The target is CopZ, a copper chaperone from the Terrabacteria group, and the binder is a nanobody, numbered sequentially rather than by an antibody scheme.

Target sequence: MRVRLQLAGMSCQHCVRAVTQALQGIAGVHAAEVSLEPQEAWVDYDPDQASLEAMRAAVEAEGYQVVAVDPVEG

Starting nanobody: QVQLQESGGGLVQAGGSLRLSCAAAGRTSSLSAMGWFRQAPGKEREFVGTMGLTGGRTYYADSVKGRFIISRDNAKNTVYLQMNSLKPEDTAVYYCAAGDVITYSERYYSYWGQGTQVTVSS

Co-folded model of the target and the binder:
């Protein structure tokens, strides 16, 4: 499955790297691609292993916000 | 070190199409984005579009949306800019750029090609 996370609070490439690593570290996340401008992440994941709640928690643990979650129809 | 080499520039009539190529060589594993900027005579260099190299997500300046398409060769570190419905105001030197973050801001792009001239005649 794929989801777009709209993000807030990132200001530099270090922020992008931190969020990328946090999302990629979730079991069941196959890929995460994070953009500084626009502030967003595209995440490919196995919904049986990874959850949207886990993604939000990982982003918030790095000090950033998930301001919207947009499911991507295949 | 990453080396970028553009090709495909030239003269084209308004309404026409042109495809630019940018080949990346060297230590490309740290790159997250490859994109295109352009500079018309007497103007500041401006963002055209960029592609995330992990997931292939593309982003475009409003002035080119729907007319320009960024793609890549799956087998090579080559990114393309397909320019359709060209207008005289698209006349510029086009630069390929690469960096470690997906963004509109040129300051985050550490590697640049030499530029290729695109001239759109009326």
């Amino acid at each position: 499955m794929r989801v777009r996370l709209q993000l807030a609070g990132m200001s530099c490439q270090h922020c992008v790297r931190a969020v990328t690593q946090a999302l990629q570290g979730i079991a069941g996340v196959h890929a995460a691609e994070v953009s500084l401008e626009p502030q967003e992440a595209w995440v490919d994941y196995d919904p049986d292993q990874a959850s949207l709640e886990a993604m939000r928690a990982a982003v918030e643990a790095e000090g950033y916000q998930v301001v919207a979650v947009d499911p991507v129809e295949g | 070190q990453v080396q970028l080499q553009e090709s495909g520039g030239g003269l084209v009539q308004a309404g026409g199409s042109l495809r630019l190529s940018c080949a990346a060589a060297g230590r490309t594993s740290s790159l997250s984005a490859m994109g295109w900027f352009r500079q018309a005579p007497g103007k500041e260099r401006e963002f055209v579009g960029t592609m995330g190299l992990t997931g292939g997500r593309t982003y475009y300046a409003d002035s080119v949306k729907g007319r320009f398409i960024i793609s890549r060769d799956n087998a090579k570190n080559t990114v393309y800019l397909q320019m359709n419905s060209l207008k005289p105001e698209d006349t510029a030197v086009y630069y390929c750029a690469a960096g470690d973050v997906i963004t509109y801001s040129e300051r985050y792009y550490s590697y640049w090609g030499q530029g290729t001239q695109v001239t759109v005649s009326s």

The site runs along the CopZ strand carrying Glu33 and Ser35 into the loop of Leu36, Glu37 and Pro38. It is flanked by Glu40 and Trp42 on one side and the helical Gln13 and Val16 on the other, and the nanobody meets it with its CDR2 and CDR3 loops. Every structure and binding effect described here is a computed prediction, not a measurement. Each mutant is compared with the current lead, initially the starting nanobody.

Q: How does G56R + R57H + Y59E, all in CDR2, fare?

A: It is predicted to weaken binding. Arg56 forms a salt bridge with the target's Asp44 but sits near the like charge of Arg2, while His57 adds a hydrogen bond to Trp42. Glu59 loses the tyrosine's packing and hydrogen bond with the target's Glu40. Placing acid near acid may outweigh the gains, though no change is tested alone.

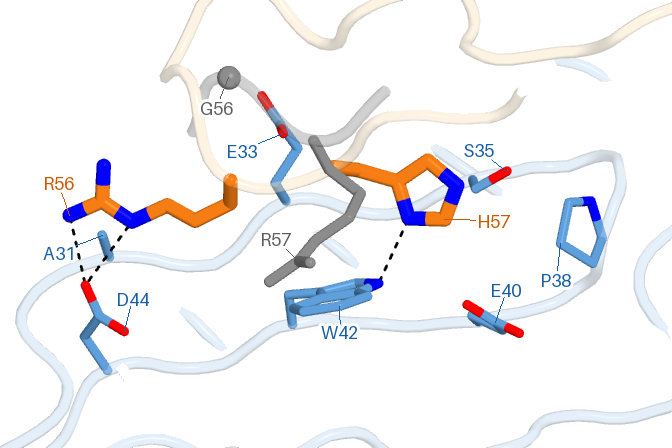
R57H and G56R near the target's Glu33, Trp42 and Asp44, with old side chains gray, new ones orange and target residues blue. Here and below, any dashes link polar atoms that lie close in one sampled model; a bond that most other predictions lack is treated as absent in the text.

Q: What does G52K do in CDR2?

A: Predicted binding is sharply reduced. Gly52 only grazes the target's Glu33, and the lysine mutant has no reliable bound model. A positive charge might seem to suit that glutamate, but there is probably no room for a long side chain.

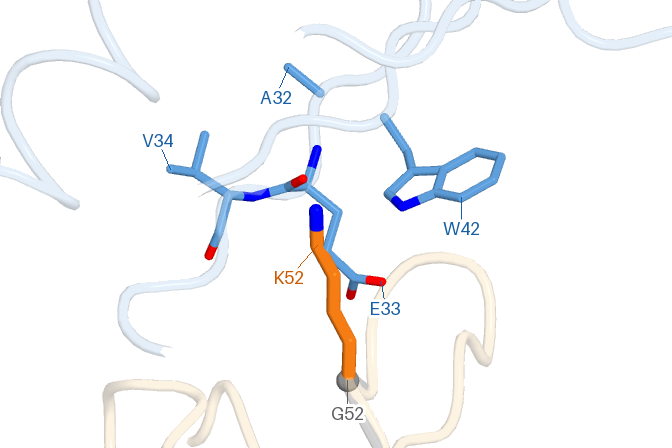
G52K laid onto the earlier design's pose, near the target's Glu33, Val34 and Trp42.

Q: What follows from I102W in CDR3?

A: This change is predicted to diminish binding greatly, leaving no dependable pose. Ile102 packs against the target's Glu33 and Ser35 and pairs its backbone with Leu36 and Glu37. A bulky indole plausibly prevents so close an approach.

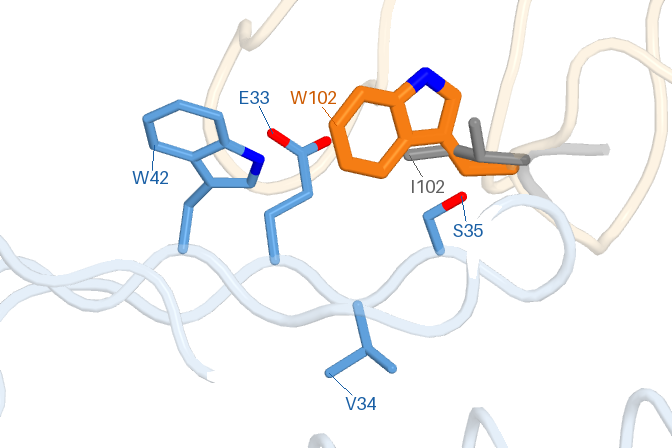
I102W beside the target's Glu33, Val34, Ser35 and Trp42.

Q: How does G55E + D100S + T103N compare?

A: The modelled interface deteriorates badly, and the pose becomes uncertain. In the current lead, Gly55 makes a backbone hydrogen bond with the target's Glu33, Asp100 brushes Gln13, and Thr103 hydrogen-bonds to Glu37. The new glutamate could repel Glu33, or asparagine could miss the threonine's bond.

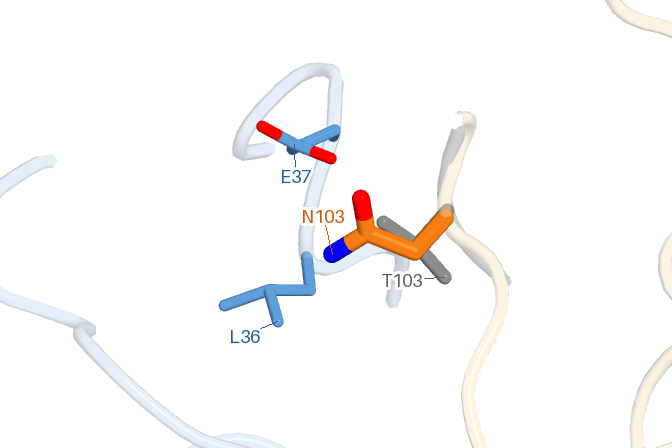
T103N laid onto the earlier design's pose, near the target's Leu36 and Glu37.

Q: What about G55K + R57T + Y108D?

A: It is expected to reduce affinity steeply, and no convincing complex emerges. The mutant replaces Gly55 beside the target's Glu33, Arg57 against Trp42, and Tyr108 against Gln13 and Leu36. Removing large packing side chains from both loops is a likely cost.

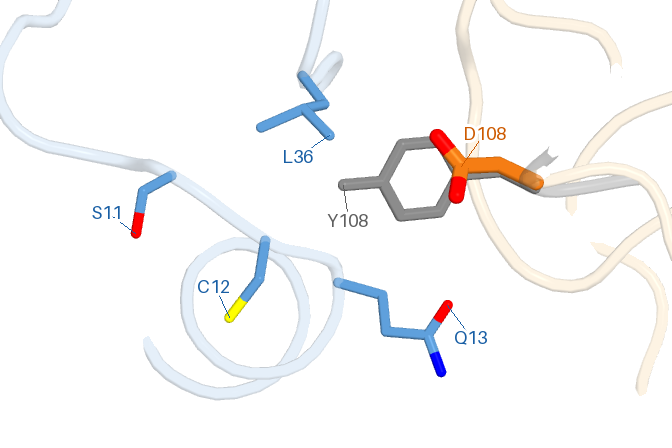
Y108D laid onto the earlier design's pose, near the target's Cys12, Gln13 and Leu36.

Q: Does T54L in CDR2 make a difference?

A: Predicted binding is essentially unchanged. Leucine packs on the target's Glu33 and keeps the backbone hydrogen bond, just as threonine does, so the hydroxyl appears dispensable. The current lead keeps Thr54.

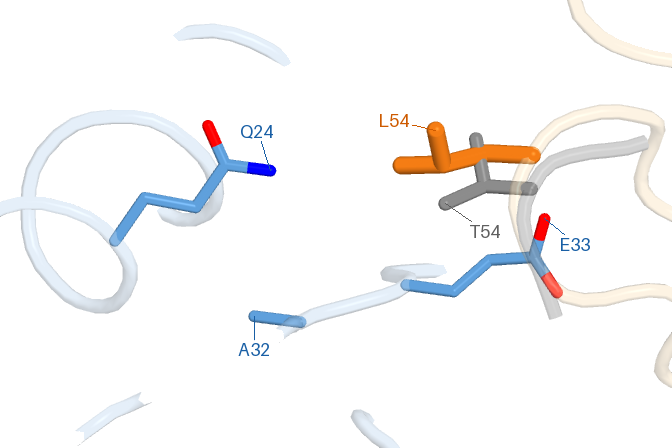
T54L near the target's Gln24, Ala32 and Glu33.

Q: What is the effect of L31I + G55L, in CDR1 and CDR2?

A: The pair is predicted to strengthen binding and becomes the current lead. Leu55 keeps glycine's backbone bond to the target's Glu33 and adds packing on Glu33 and Trp42, whose flat ring suits a hydrophobic neighbour. The binder's Leu53 and Arg57 also gain backbone hydrogen bonds with Glu33. Position 31 makes no lasting contact either way, so Leu55 is the likelier contributor, although it is not tested alone.

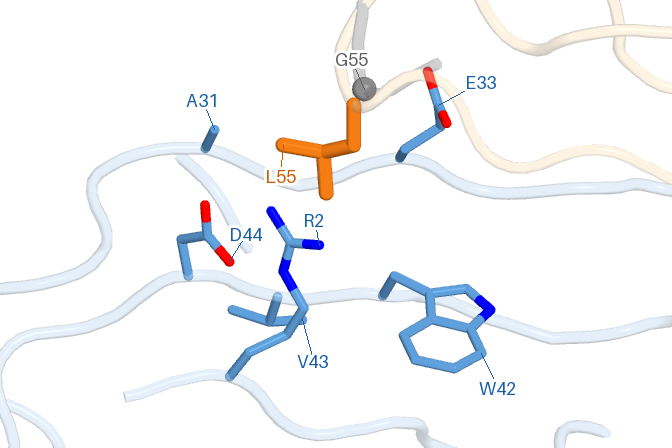
G55L near the target's Ala31, Glu33 and Trp42.

Q: Where does G52F + D100E + Y104F leave the design?

A: Predicted binding is greatly reduced, with no trustworthy pose. In the current lead, Asp100 forms a salt bridge with the target's Arg17, and Tyr104 lies against Glu37 and Pro38. Both receive conservative replacements, so suspicion falls on the ring at position 52, where lysine also seemed not to fit.

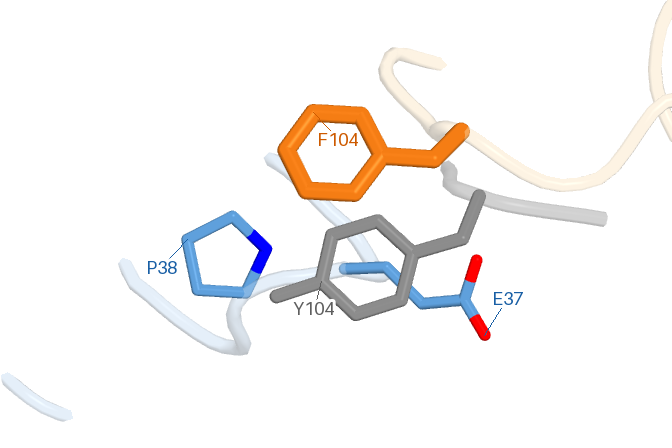
Y104F beside the target's Glu37 and Pro38.

Q: How does L53G + V101N perform?

A: It is predicted to weaken binding severely, and the nanobody cannot be placed with confidence. Leu53 makes a backbone bond with the target's Glu33, and Val101 nestles against Gln13, Val16 and Leu36. Glycine may loosen CDR2, while polar asparagine is probably a poor match for that largely hydrophobic patch.

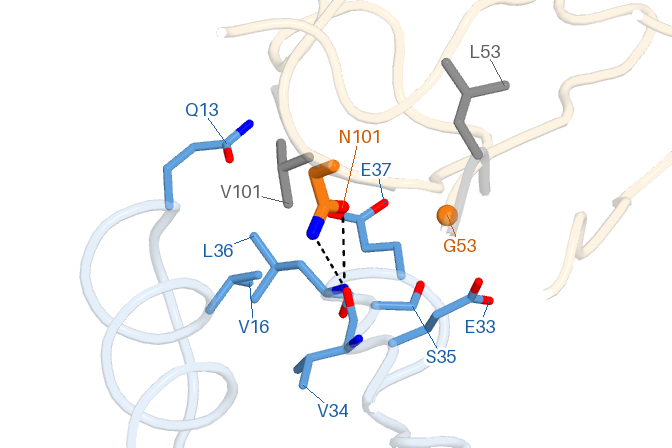
V101N and L53G with the target's Gln13, Val16, Glu33 and Leu36.

Q: What happens with G99A, at the start of CDR3?

A: The modelled interface improves, and Ala99 joins the current lead. Neither residue makes steady contact with CopZ, so contacts do not explain the gain. Alanine is less flexible than glycine and may steady the loop.

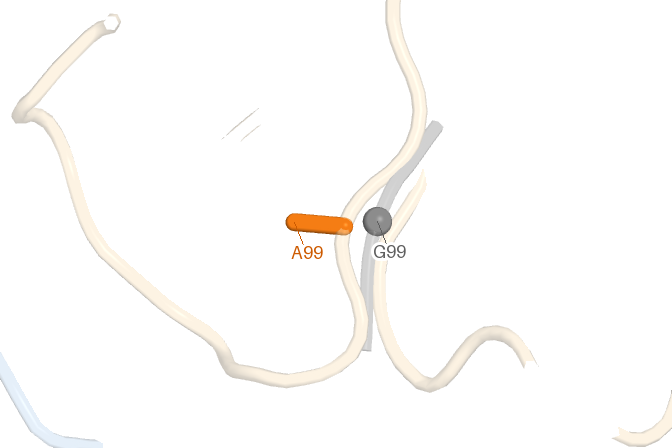
G99A, with no target residue close enough to be drawn.

Q: What does S105T do in CDR3?

A: Predicted binding stays about the same. Threonine preserves serine's hydroxyl and its side-chain and backbone hydrogen bonds with the target's Glu37. The extra methyl makes no new contact, and the current lead keeps Ser105.

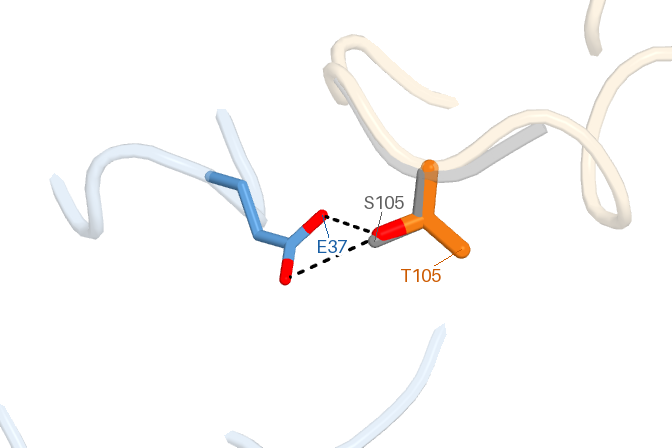
S105T beside the target's Glu37.

Q: What is the result of G52R + T103V + S105E?

A: This mutant is expected to reduce affinity drastically and yields no reliable pose. Thr103 and Ser105 both hydrogen-bond to the target's Glu37; valine has no hydroxyl to offer, and glutamate brings a like charge. Arginine may also crowd position 52, so the cause cannot be singled out.

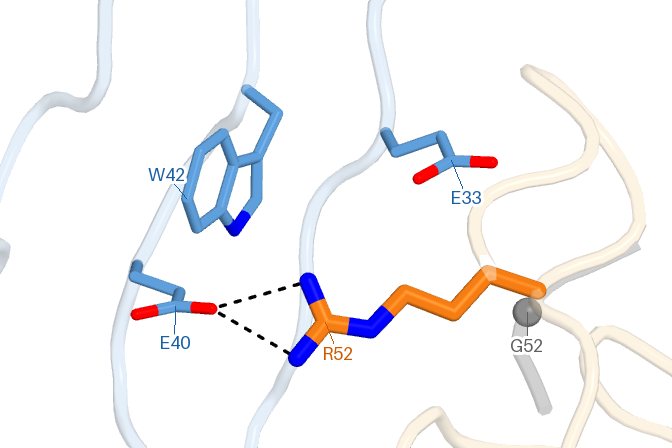
G52R near the target's Glu33, Glu40 and Trp42.

Q: How does G56L + I102F + Y108F turn out?

A: It is predicted to diminish binding substantially. Leu56, like glycine, hardly reaches the target's Glu33. Phe102 loses isoleucine's packing on Glu33 and backbone pairing with Glu37, and Phe108 keeps Leu36 but loses Gln13. The binder's Arg57 gains a salt bridge to Glu40, but Tyr59 lets go of Glu40 and Val101 of Leu36. As with tryptophan, a ring at 102 may unseat the loop.

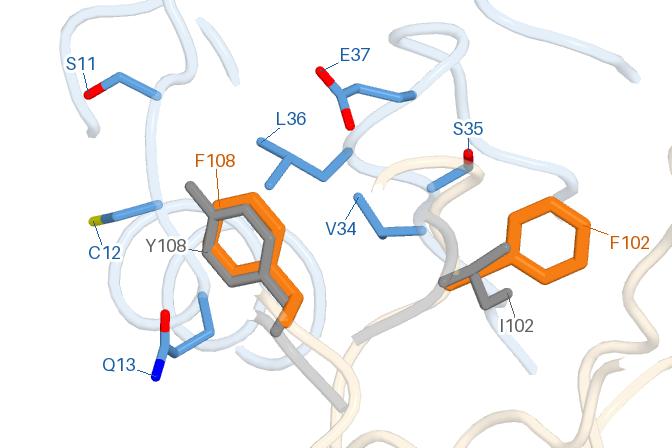
I102F and Y108F near the target's Gln13, Ser35, Leu36 and Glu37.

Q: What comes of S32D + S105T + R107D, in CDR1 and CDR3?

A: The combination is predicted to boost binding and becomes the current lead. Thr105 keeps the bonds to the target's Glu37, positions 32 and 107 make no steady contact before or after, and Ile102 loses its backbone bond to Ser35. Contacts therefore leave the gain unexplained. Because S105T alone was neutral earlier, one or both aspartates may help through loop shape or overall charge.

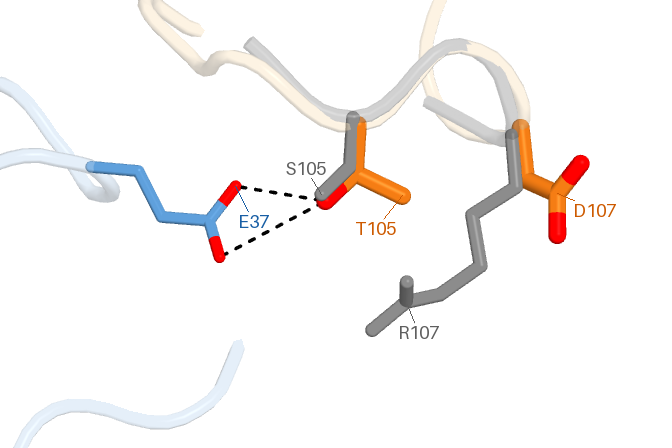
S105T and R107D, shown with the target's Glu37.

Q: How does T103R + T105H + Y108S, all in CDR3, compare?

A: The modelled interface deteriorates markedly. Arg103 trades threonine's hydrogen bond for a salt bridge with the target's Glu37 and packs on Leu36 and Glu37. However, His105 loses its predecessor's bonds to Glu37, and Ser108 gives up the tyrosine's packing on Gln13 and Leu36. The charge pair apparently cannot make up for those losses.

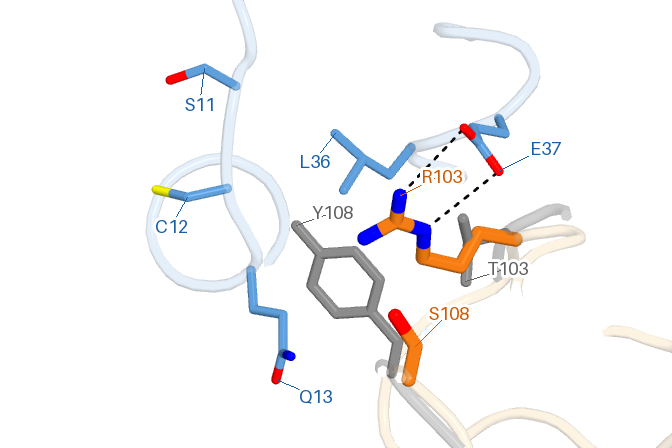
T103R and Y108S near the target's Gln13, Leu36 and Glu37.

Q: What does V101S + Y104G + Y108Q do to the design?

A: Predicted binding is heavily reduced, and no credible pose remains. Val101 and Tyr108 cover the target's Gln13 and Leu36, and Tyr104 covers Glu37 and Pro38. Smaller or more polar replacements probably strip away much of CDR3's packing surface.

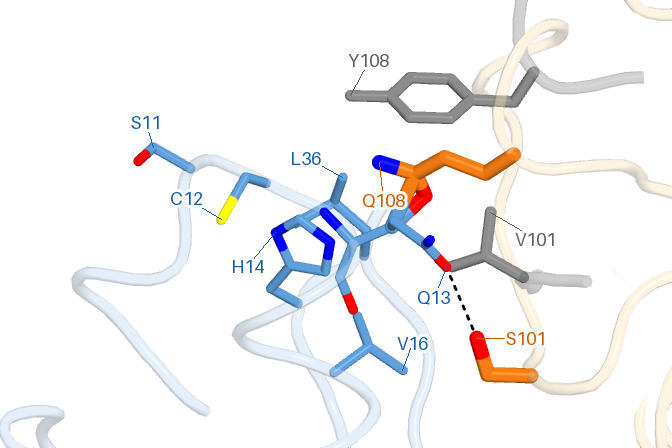
V101S and Y108Q near the target's Gln13, Val16 and Leu36.

Q: What is the outcome of T54R + D100Y + Y104I?

A: It is predicted to weaken binding considerably. Arg54 keeps its hold on the target's Glu33 and adds a hydrogen bond to Gln24, while Tyr100 skims Gln13 as aspartate does in the current lead. Ile104 pairs its backbone with Glu37 but loses the tyrosine's contact with Pro38. Ile102 regains its bond to Ser35 yet loses its pairing with Glu37, and Val101 slips off Leu36, suggesting that CDR3 is less well seated.

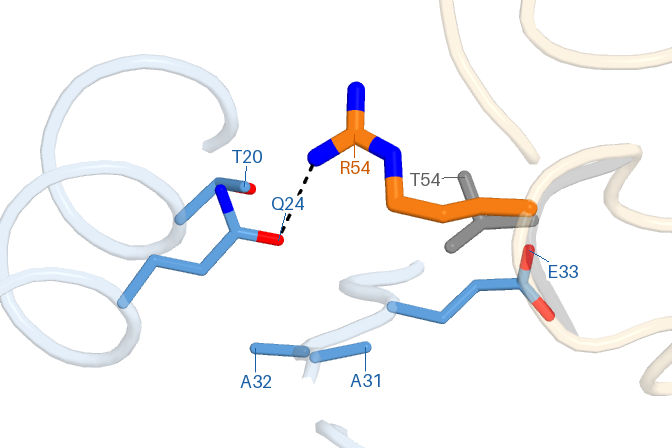
T54R near the target's Gln24, Ala32 and Glu33.

The best design overall carries L31I + S32D + G55L + G99A + S105T + R107D. It has a confidently modelled interface and is predicted to bind far better than the starting nanobody.

Final sequence: QVQLQESGGGLVQAGGSLRLSCAAAGRTSSIDAMGWFRQAPGKEREFVGTMGLTLGRTYYADSVKGRFIISRDNAKNTVYLQMNSLKPEDTAVYYCAAADVITYTEDYYSYWGQGTQVTVSS

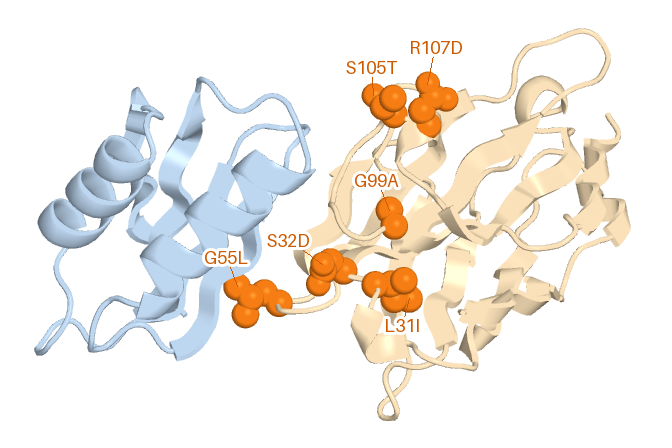
The whole final complex, with the target pale blue, the binder pale orange and side chains that differ from the start as orange spheres.

For CopZ, the predictions favor a CDR2 that holds the target's Glu33 through backbone hydrogen bonds at positions 53, 54, 55 and 57. The favored loop has hydrophobic Leu55 against the target's Ala31 and Trp42, Arg57 also on Trp42, and Tyr59 on Pro38 and Glu40. Position 54 accepts threonine or leucine.

In CDR3, they favor compact aliphatic side chains at 101 and 102, covering the target's Val16 and Leu36 and lying along its strand. Small hydroxyl residues at 103 and 105 suit the target's Glu37, and tyrosines at 104 and 108 cover Pro38 and Leu36 respectively. Alanine at 99 helps without steady contact.

The predictions argue against large side chains at 52, aromatic rings at 102, and trading existing packing for a new salt bridge. They also disfavor polar replacements at 101 and 108, although that evidence comes only from combined changes.